Student: The target is odorant-binding protein 10 from Aedes aegypti.

Target sequence: ADDLSKIPEIKGYELHCIEASGITESSAKKLRNGDDIASPDQSIKCYVQCFFSKLRLMNEKGVVQKDKVLSLLGKLMEEDKAKKLAEKCDLRRTNPCDTAYAMYDCYRQNKAKLL

Starting antibody Fv: VH: QVQLVQSGAEVKKPGASVKVSCKASGYTFTSYLMNWVRQAPRQGLEWMGMIYPGDGYIRYAQKFKDRVTMTRDTSTSTVYMELSSLRSEDTAVYYCARSLTLGYTLIYFAYWGQGTLVTVSS VL: DIVMTQTPLSLSVTPGQPASISCRSSESDDFFPLDDNLYWYLHKPGQPPQLLIYLVSNRYSGVPDRFSGSGSGTDFTLKISRVEAEDVGVYYCMQSVFLPMTFGGGTKVEIK

The two are predicted to dock like this:
Amino acid sequence: ADDLSKIPEIKGYELHCIEASGITESSAKKLRNGDDIASPDQSIKCYVQCFFSKLRLMNEKGVVQKDKVLSLLGKLMEEDKAKKLAEKCDLRRTNPCDTAYAMYDCYRQNKAKLL
Amino acid sequence: QVQLVQSGAEVKKPGASVKVSCKASGYTFTSYLMNWVRQAPRQGLEWMGMIYPGDGYIRYAQKFKDRVTMTRDTSTSTVYMELSSLRSEDTAVYYCARSLTLGYTLIYFAYWGQGTLVTVSS
Amino acid sequence: DIVMTQTPLSLSVTPGQPASISCRSSESDDFFPLDDNLYWYLHKPGQPPQLLIYLVSNRYSGVPDRFSGSGSGTDFTLKISRVEAEDVGVYYCMQSVFLPMTFGGGTKVEIK
């Protein structure tokens, strides 16, 4: 499956990033489940950025790590699909939180859960 | 100080169920994962599953998924493990063990219950 | 499931002599390396297991400095520089990076 459920450390990332961003546990569950969020506020977007940083998909400066993104996707899906999806969802915005959420939402719409 | 106290030894017949308790004290019960690990005679250690008492998040080892149920009672700081359809090979010492430490990324078992012997015999 | 294979299965050691225990995993992972959550435990008869080494090479609180851990990738080692009578028991490595968490088969250490 295209999820991280077999890695117990991921629960730790969730708990850490809830505290860091201030989102509710209910919002974190929606993100984990891939539920559509009609108007995500900034704290939800920064939760996603926090999570992506724990996964090393973004560095300390908020810069997307393309090699890490491809490596993780390659563990979750076939290599050619991973390359195409990584290119499609390589979305950039003016700040790391907006970038992280845009990428997450793109992957979610393509049935690849990175949370 | 962290303390995990388990219920006493049980003798069961094949086909029965057993429910072992693990009462936690000395820490914030809802902030740490609780694990169940067993050891059959002359065998190694075997992880069975875990529960996060804070929100009820559960993961079971596939081997036990159809027979194990883990629950918690936050009012008494107690975790339970119930194993059904017991077989003789389920004879073992069952341990609870706390994991998930500072930073929520290190998954090791520094604090263990005293163990509960469950004997399954005809 | 990740299989953790320990060698030797048993050691009989003269007091004061060194001991070395190997733990090898059946798999490795570039993104989630076992180095992130590789541990060693000692299980003495009549007691619960006790944590000795966390994160491959770090001694847990109260563990004597004669114990050391090393390794990376799929190969990990526990060393006891001078075995003492209190070190008798069964040693287990464990990985908790991937579910199910898995222990090695154990290495029994005895004094001869």
């Amino acid at each position: 499956a295209d999820d991280l459920s077999k890695i117990p450390e991921i629960k730790g990332y969730e708990l850490h990033c809830i505290e860091a961003s201030g989102i509710t546990e209910s919002s974190a569950k929606k993100l984990r489940n891939g539920d559509d969020i009609a108007s995500p506020d900034q704290s939800i977007k920064c939760y996603v950025q926090c999570f992506f940083s724990k996964l090393r998909l973004m560095n300390e400066k908020g810069v997307v790590q393309k090699d890490k993104v491809l490596s993780l996707l390659g563990k979750l899906m076939e290599e050619d699909k991973a390359k195409k999806l990584a290119e499609k969802c390589d979305l950039r915005r003016t700040n790391p939180c907006d970038t992280a959420y845009a990428m997450y939402d793109c992957y979610r719409q393509n049935k690849a859960k990175l949370l | 100080q962290v303390q995990l106290v388990q219920s006493g030894a049980e003798v069961k017949k094949p086909g029965a169920s057993v429910k072992v308790s693990c009462k936690a004290s000395g820490y914030t019960f809802t902030s740490y994962l609780m694990n169940w690990v067993r050891q059959a005679p002359r065998q190694g250690l075997e992880w069975m599953g875990m529960i996060y008492p804070g929100d009820g998040y559960i993961r079971y080892a596939q081997k036990f998924k159809d027979r194990v149920t883990m629950t918690r009672d936050t009012s008494t700081s107690t975790v339970y493990m119930e194993l059904s359809s017991l077989r003789s090979e389920d004879t073992a010492v069952y341990y609870c063990a706390r994991s998930l430490t500072l930073g929520y990324t290190l998954i090791y078992f520094a604090y263990w219950g005293q163990g509960t012997l469950v004997t399954v015999s005809s | 499931d990740i299989v953790m294979t320990q060698t030797p299965l048993s050691l009989s050691v003269t007091p004061g002599q060194p001991a070395s225990i190997s733990c090898r995993s059946s798999e490795s992972d570039d993104f989630f390396p076992l180095d992130d959550n590789l541990y060693w435990y000692l299980h003495k008869p009549g007691q619960p297991p006790q944590l000795l080494i966390y994160l491959v090479s770090n001694r847990y609180s109260g563990v004597p400095d004669r114990f050391s851990g090393s390794g990376s990738g799929t190969d990990f080692t526990l060393k006891i520089s001078r075995v003492e009578a209190e070190d008798v028991g069964v040693y287990y490595c464990m990985q908790s990076v991937f579910l199910p968490m898995t222990f090695g088969g154990g290495t029994k250490v005895e004094i001869k």

Tutor: The structures are models, and every binding effect is predicted from them rather than measured.

Student: Numbering each chain sequentially, with H: for heavy, L: for light and no prefix for the target, what does H:Y104M/L:F31Y do in round one?

Tutor: Computed binding goes down sharply. H:Y104 only grazes H16, but L:F31 lies against L55, L57, K68, S71 and L72, with a backbone hydrogen bond to R56. An added hydroxyl may suit that leucine-rich patch poorly, though the mutant has no reliable pose to inspect. The starting design remains the incumbent.

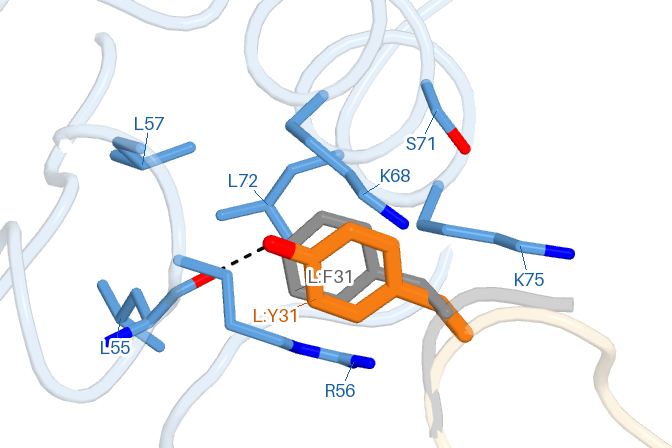
L:F31Y is shown near L55, L57 and L72, with the old side chain gray, the new one orange and target residues blue. The close-ups each come from a single predicted structure, whose polar contacts are dashed; the text follows the consensus of the predictions, so the two can differ.

Student: What about H:Y57D/H:L100V/L:F31L/L:V97W?

Tutor: Predicted affinity is far lower. The mutations remove the H:Y57 ring from K11 and the L:F31 ring from the leucine patch, while H:L100 and L:V97 start with only marginal contacts. Lost aromatic packing is a plausible cause, but the new arrangement is uncertain.

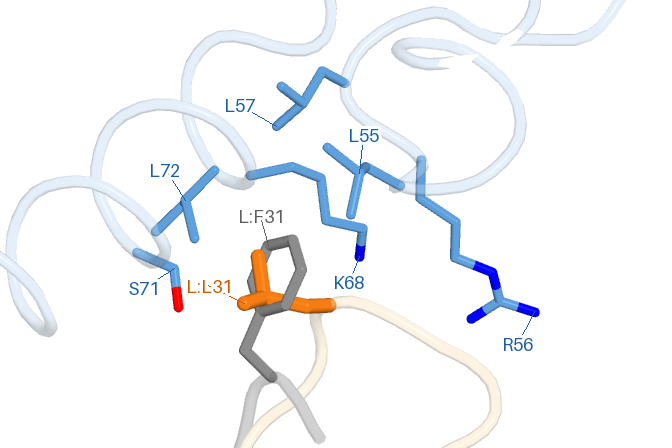
L:F31L appears with L55, L57 and L72.

Student: And H:T105H/L:M101K?

Tutor: The predicted effect is strongly negative. H:T105 normally rests against E9 and Y13, and L:M101 against P8. Histidine may crowd its site, and lysine would bring charge to a nonpolar contact, but no dependable pose confirms either idea.

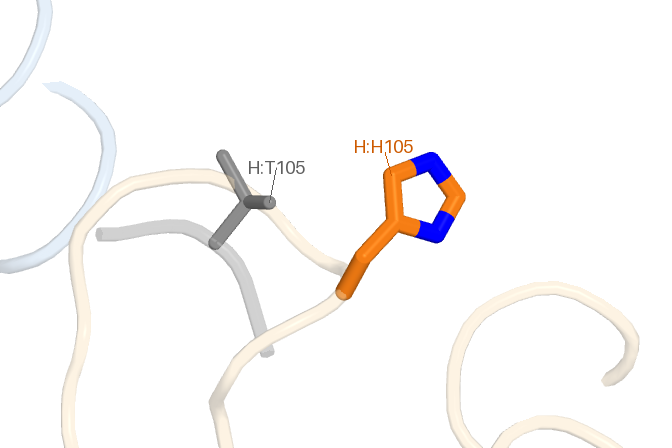
H:T105H is shown with the old binder overlaid on the new pose and no target residue in drawing range.

Student: How does H:L100M/L:F31L/L:V97I/L:L99I fare?

Tutor: It is predicted to diminish binding greatly, leaving no convincing pose. All four positions stay hydrophobic, so shape may matter: L:F31 fits the leucine patch, and L:L99 meets K6 and P8. H:L100 and L:V97 hardly reach the target, but cannot be cleared of blame.

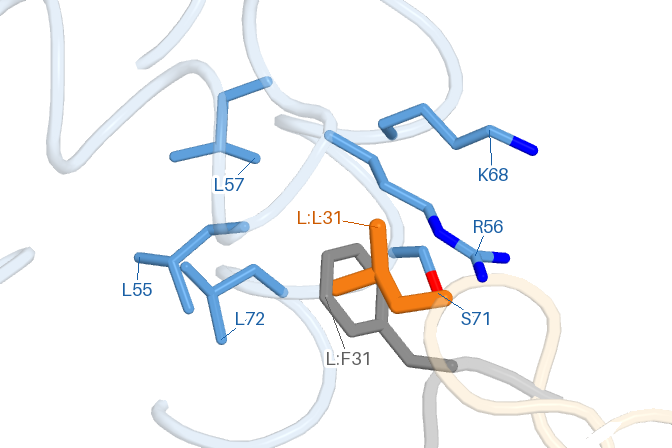
L:F31L is drawn beside L55, K68, S71 and L72.

Student: Round five is H:L102V/H:Y104G/H:T105I/L:M101F. What happens?

Tutor: Computed binding drops steeply, and the complex cannot be placed with confidence. H:L102 and H:Y104 have little contact to lose, so suspicion falls more on the larger side chains replacing H:T105, by E9 and Y13, and L:M101, by P8.

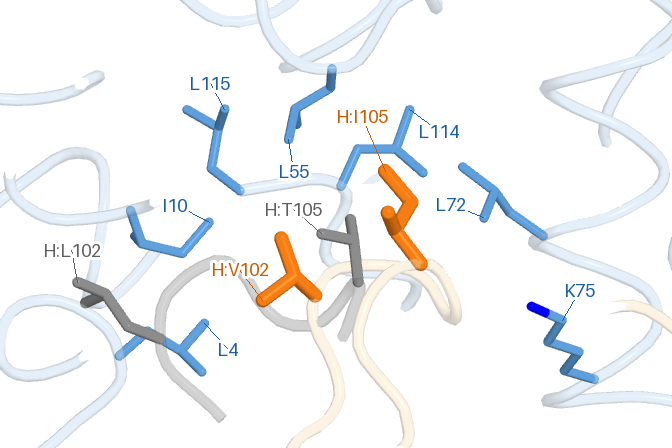
H:T105I/H:L102V is shown with L4, I10, L55 and L72, the old binder overlaid on the new pose.

Student: What does H:T105I/L:F31Y give?

Tutor: Much lower predicted affinity, with no trustworthy pose. One mutation removes a hydroxyl beside polar E9 and Y13, and the other adds one at the leucine patch. Either could be a polarity mismatch.

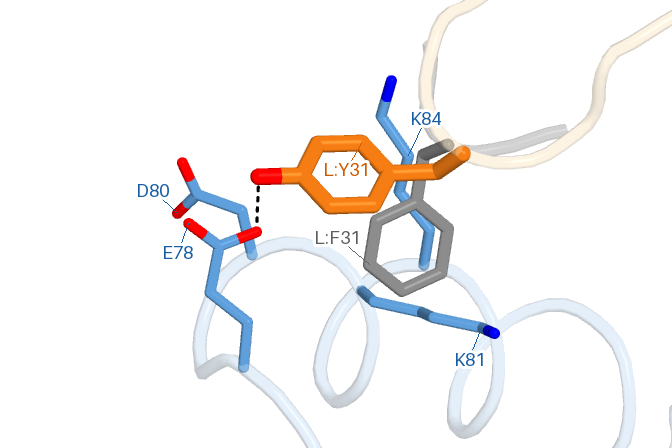
L:F31Y appears with E78, D80, K81 and K84, the old binder superimposed on the new pose.

Student: And H:Y57E/L:F32D?

Tutor: The predicted effect is again very negative. Glutamate could in principle pair with K11, which H:Y57 touches, but L:F32 sits among I7, L55 and L72, where burying a charge is probably costly. The mutant's own contacts are unresolved.

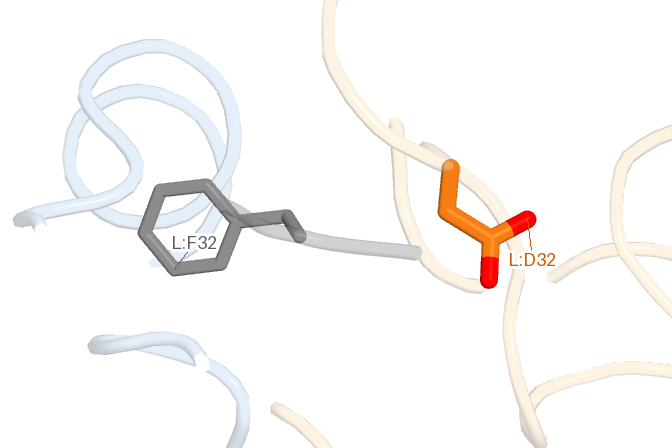
L:F32D is shown with the old binder laid over the new pose and no target residue close enough to draw.

Student: What comes of H:T101L/H:L106Y?

Tutor: Computed binding goes up, and this becomes the incumbent. Neither original residue holds a steady contact. H:L101 now reaches K11, G12 and L15, while H:Y106 still holds none. Elsewhere, H:L102 meets L15 and L:F32 meets I10. More nonpolar cover on this helix may help, though the mutations are not separated.

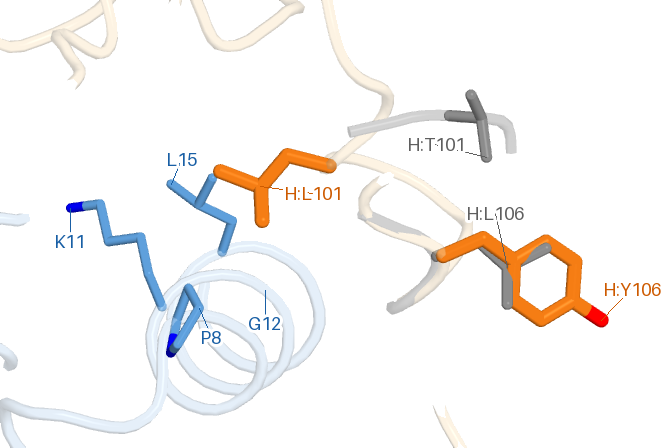
H:T101L/H:L106Y is drawn with P8, K11, G12 and L15, the old binder overlaid on the new pose.

Student: How about H:Y104G/L:L99F on that background?

Tutor: It is predicted to boost binding, and both mutations carry forward. L:F99 keeps leucine's backbone hydrogen bond to K6 and its packing against K6 and P8, and the broader ring also reaches I7. Neither H:Y104 nor H:G104 engages the target steadily. E9 gains packing from H:I107 and a hydrogen bond from L:N37, while L:F32 leaves I10.

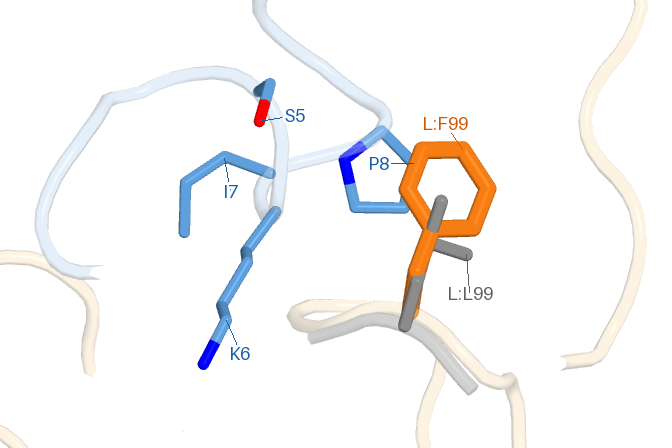
L:L99F is shown alongside S5, K6, I7 and P8.

Student: What does round ten, H:S31R/H:L33V, do?

Tutor: Predicted affinity is about the same, so the incumbent stays. H:R31 forms a salt bridge to E19 where serine has no stable contact, and H:V33, like the leucine, stays clear of the target. The H:I107 and L:N37 contacts with E9 disappear, perhaps offsetting the gain.

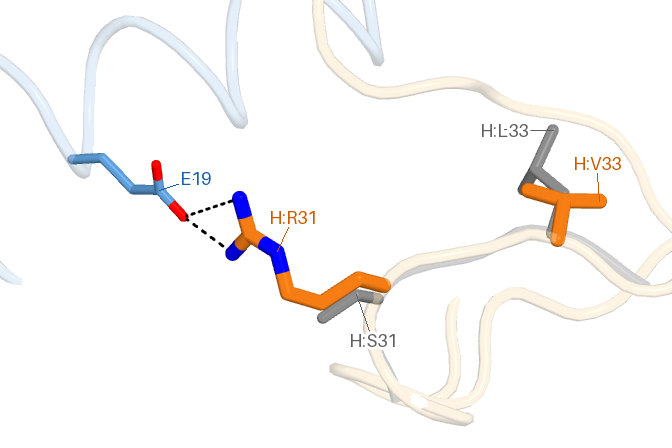
H:S31R/H:L33V appears with E19.

Student: And H:Y52E/H:L101Y/L:F31D/L:F32Y?

Tutor: Computed binding falls a long way, with no reliable pose. The H:Y52 ring that lies on K11 and L15 is gone, and both phenylalanines at the leucine patch become more polar. That fits a need for nonpolar cover, without singling out one mutation.

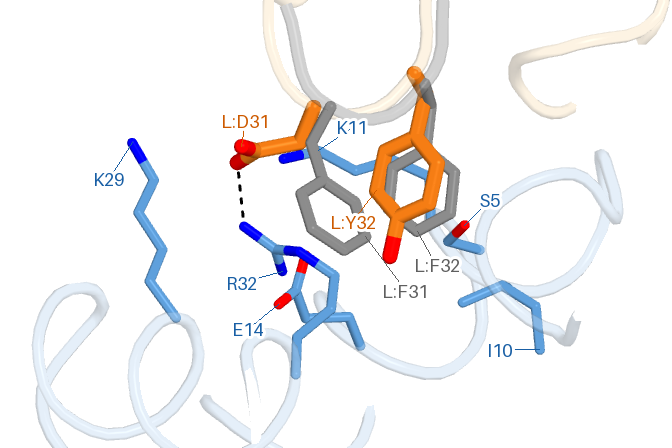
L:F31D/L:F32Y is shown with I10, K11, E14 and K29, the old binder superimposed on the new pose.

Student: What about H:T105I/H:I107V/L:V97I/L:F99L?

Tutor: The predicted effect is negative. H:I105 gives up threonine's contact with Y13, the shorter H:V107 loses P8 and E9, and L:L99 lets go of I7. L:I97 stays as peripheral as valine. Thinner packing along this stretch seems to outweigh gains elsewhere, including a salt bridge from H:D55 to R32.

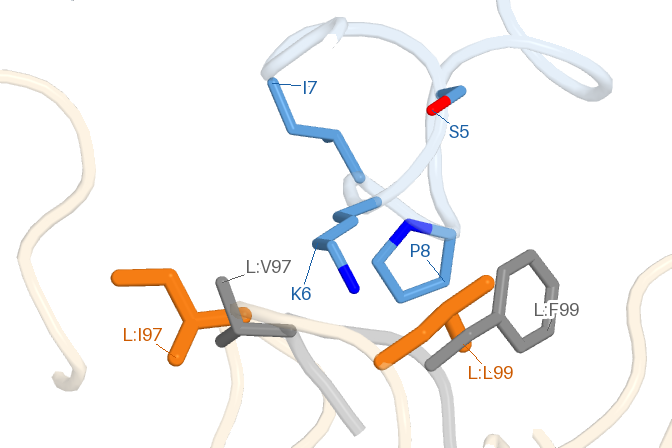
L:F99L/L:V97I is drawn next to S5, K6, I7 and P8.

Student: How does H:L101T/H:Y106L/L:S96G/L:F99L compare?

Tutor: Computed binding is essentially unchanged, and the incumbent holds. L:L99 again loses I7, but H:L106 meets G12 and H:Y52 hydrogen-bonds to E25. H:T101 has no steady contact, nor does H:L101 in this incumbent, and L:G96 skims P8 as serine does. Three accepted mutations are undone at no clear cost, which cautions against crediting any one for the earlier gains.

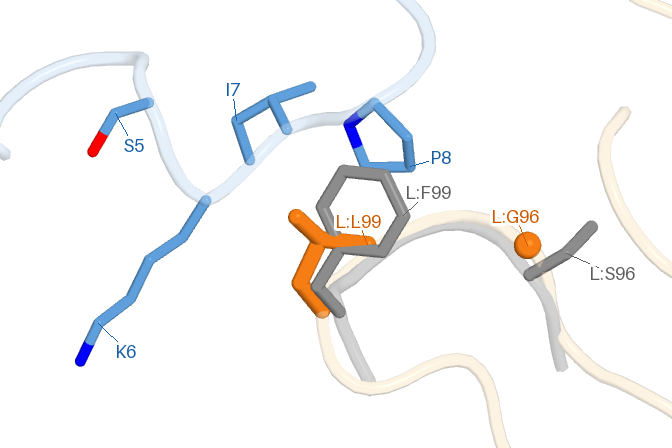
L:F99L/L:S96G appears beside S5, K6, I7 and P8.

Student: And H:L33F/H:L101T/H:T105I/H:Y106L?

Tutor: Predicted affinity is far lower. H:F33 gains contact with K11, but H:I105 loses Y13, H:L102 leaves L15, and H:T101 and H:L106 touch little. Those two reversions are tolerated in the previous round, pointing toward H:L33F, H:T105I or the combination. The contacts do not explain so large a fall.

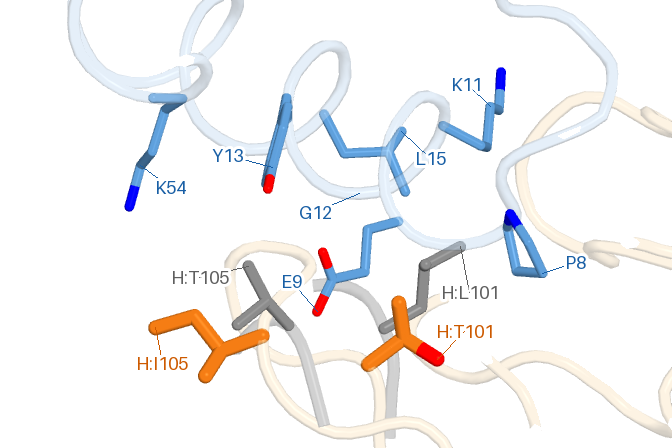
H:T105I/H:L101T is shown with E9, G12, Y13 and K54.

Student: Round fifteen is H:G56D/L:S96A. What changes?

Tutor: The predicted effect is neutral, and neither is kept. H:D56 just brushes K29, where glycine has no steady contact, and L:A96 remains at the fringe of P8. A few contacts lapse, including the hydrogen bond from H:R59 to the S5 backbone, without evident cost.

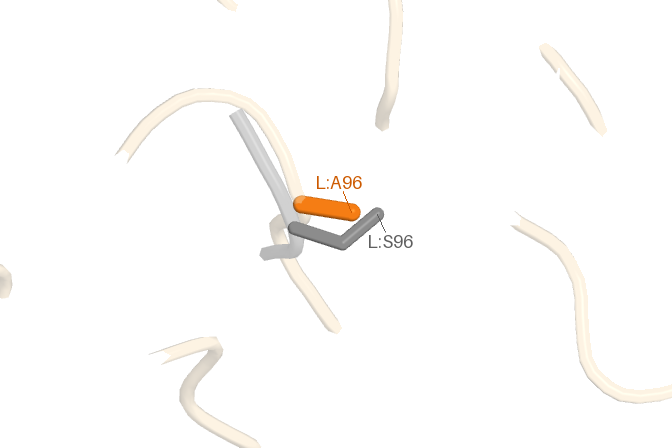
L:S96A is shown with no target residue near enough to draw.

Student: What does H:T105V/L:S96A do?

Tutor: Computed binding stays level, so the incumbent remains. H:V105 loses Y13 and only grazes E9, L:A96 is still marginal, and L:D30 gains a salt bridge to K75. Valine is about threonine's size, suggesting that neither the hydroxyl nor the Y13 contact is essential, and that bulk may matter more.

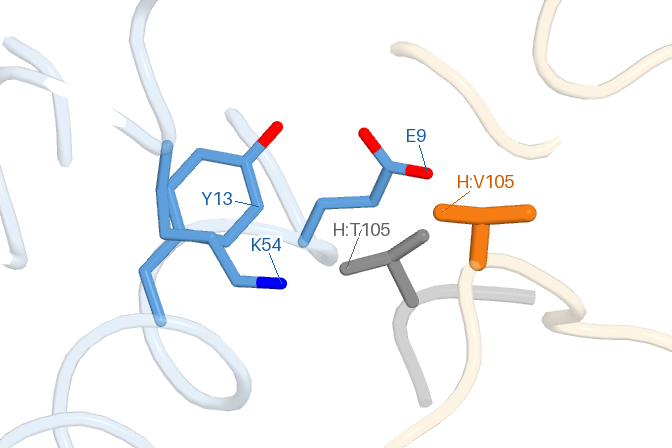
H:T105V is drawn with E9, Y13 and K54.

Student: And H:T105I/L:M101F?

Tutor: This pair is predicted to diminish binding. H:I105 trades Y13 for E9, while L:F101 covers P8 as methionine does. H:I107 loses E9, and L:F32 shifts from L4 and L55 toward K75. The larger side chains may be nudging nearby loops out of place.

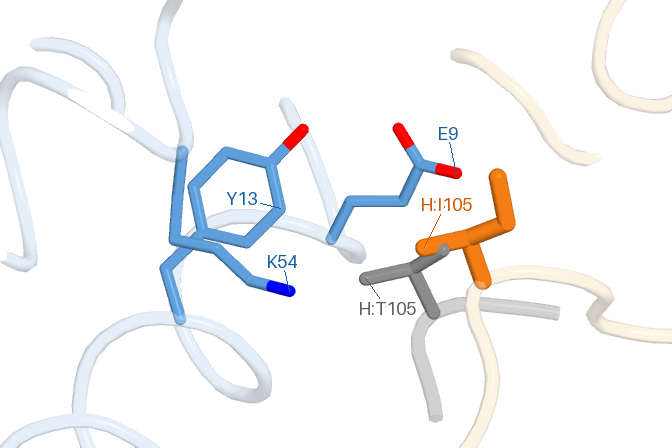
H:T105I appears near E9, Y13 and K54.

Student: What happens with H:S31R/H:G56D/L:N37R/L:S96A?

Tutor: Predicted affinity is slightly higher, making this the incumbent. Where L:N37 only hydrogen-bonds to E9, L:R37 packs against it, forms a salt bridge with it and hydrogen-bonds to Y13. The like-charge approach of L:D36 to E9 also disappears. H:R31, H:D56 and L:A96 merely brush E19, K29 and P8, respectively. All three appear in neutral rounds, so L:N37R is the likeliest contributor, though it is not tested alone.

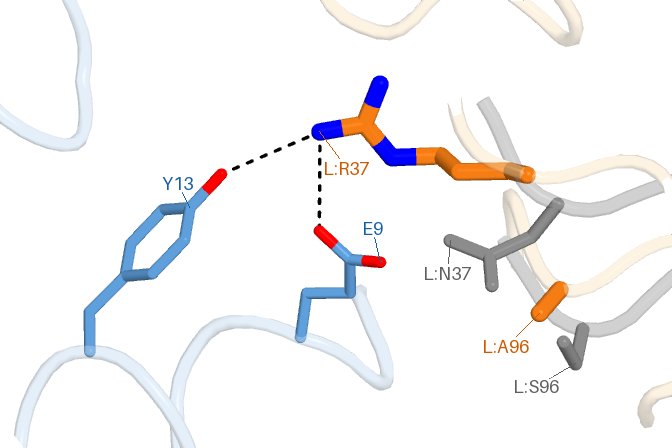
L:N37R/L:S96A is shown with E9 and Y13.

Student: How about H:D55Q/L:V97A?

Tutor: Computed binding hardly moves, and the mutations are not kept. H:D55 has a salt bridge to K11 but sits near the like charge of E14. H:Q55 exchanges both for hydrogen bonds to K11 and E25, apparently an even trade. L:A97, like valine, only skims K6, I7 and P8.

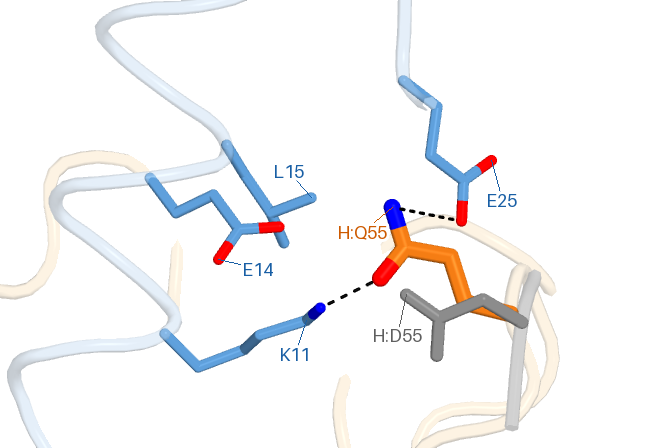
H:D55Q is drawn among K11, E14, L15 and E25.

Student: Which design is best overall?

Tutor: The one from round eighteen, carrying H:S31R/H:G56D/H:T101L/H:Y104G/H:L106Y and L:N37R/L:S96A/L:L99F. Its predicted affinity is far higher than the starting design's, with moderate confidence in the modelled interface.

Its sequence is: VH: QVQLVQSGAEVKKPGASVKVSCKASGYTFTRYLMNWVRQAPRQGLEWMGMIYPGDDYIRYAQKFKDRVTMTRDTSTSTVYMELSSLRSEDTAVYYCARSLLLGGTYIYFAYWGQGTLVTVSS VL: DIVMTQTPLSLSVTPGQPASISCRSSESDDFFPLDDRLYWYLHKPGQPPQLLIYLVSNRYSGVPDRFSGSGSGTDFTLKISRVEAEDVGVYYCMQAVFFPMTFGGGTKVEIK

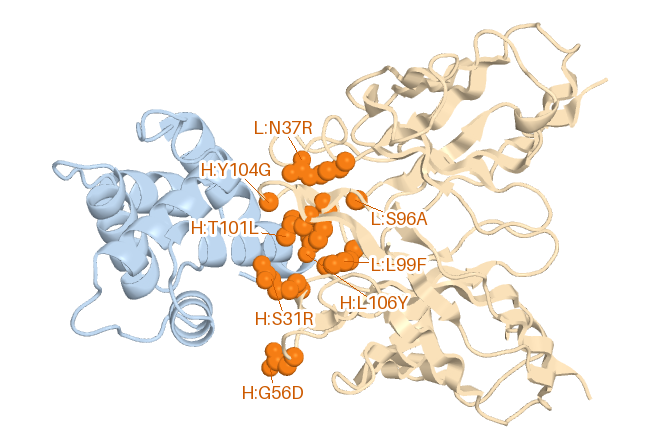
The whole complex shows the target in pale blue and the binder in pale orange, with side chains that differ from the start as orange spheres.

Student: So what does this target want from a binder?

Tutor: The predictions favor nonpolar rings at L:F31 and L:F32, covering the patch around L55 and L72. They also favor hydrophobic cover for I7 and P8 from L:F98, L:F99 and L:M101, although leucine can stand in for L:F99 in one background.

Around K11 and L15, they favor the rings of H:Y52 and H:Y57, with an acid or an amide at H:55 to partner K11. H:L101 touches L15 in the best design but looks replaceable. Complementary charges complete the interface, with L:R37 facing E9 and L:D29 facing K75, though an extra salt bridge does not guarantee a predicted gain.

They argue against replacing L:F31 or L:F32, putting acids in place of H:Y52 or H:Y57, adding charge or bulk at L:101, and going larger than threonine or valine at H:105. Each warning comes from combined mutations, so the blame on any single position remains an inference.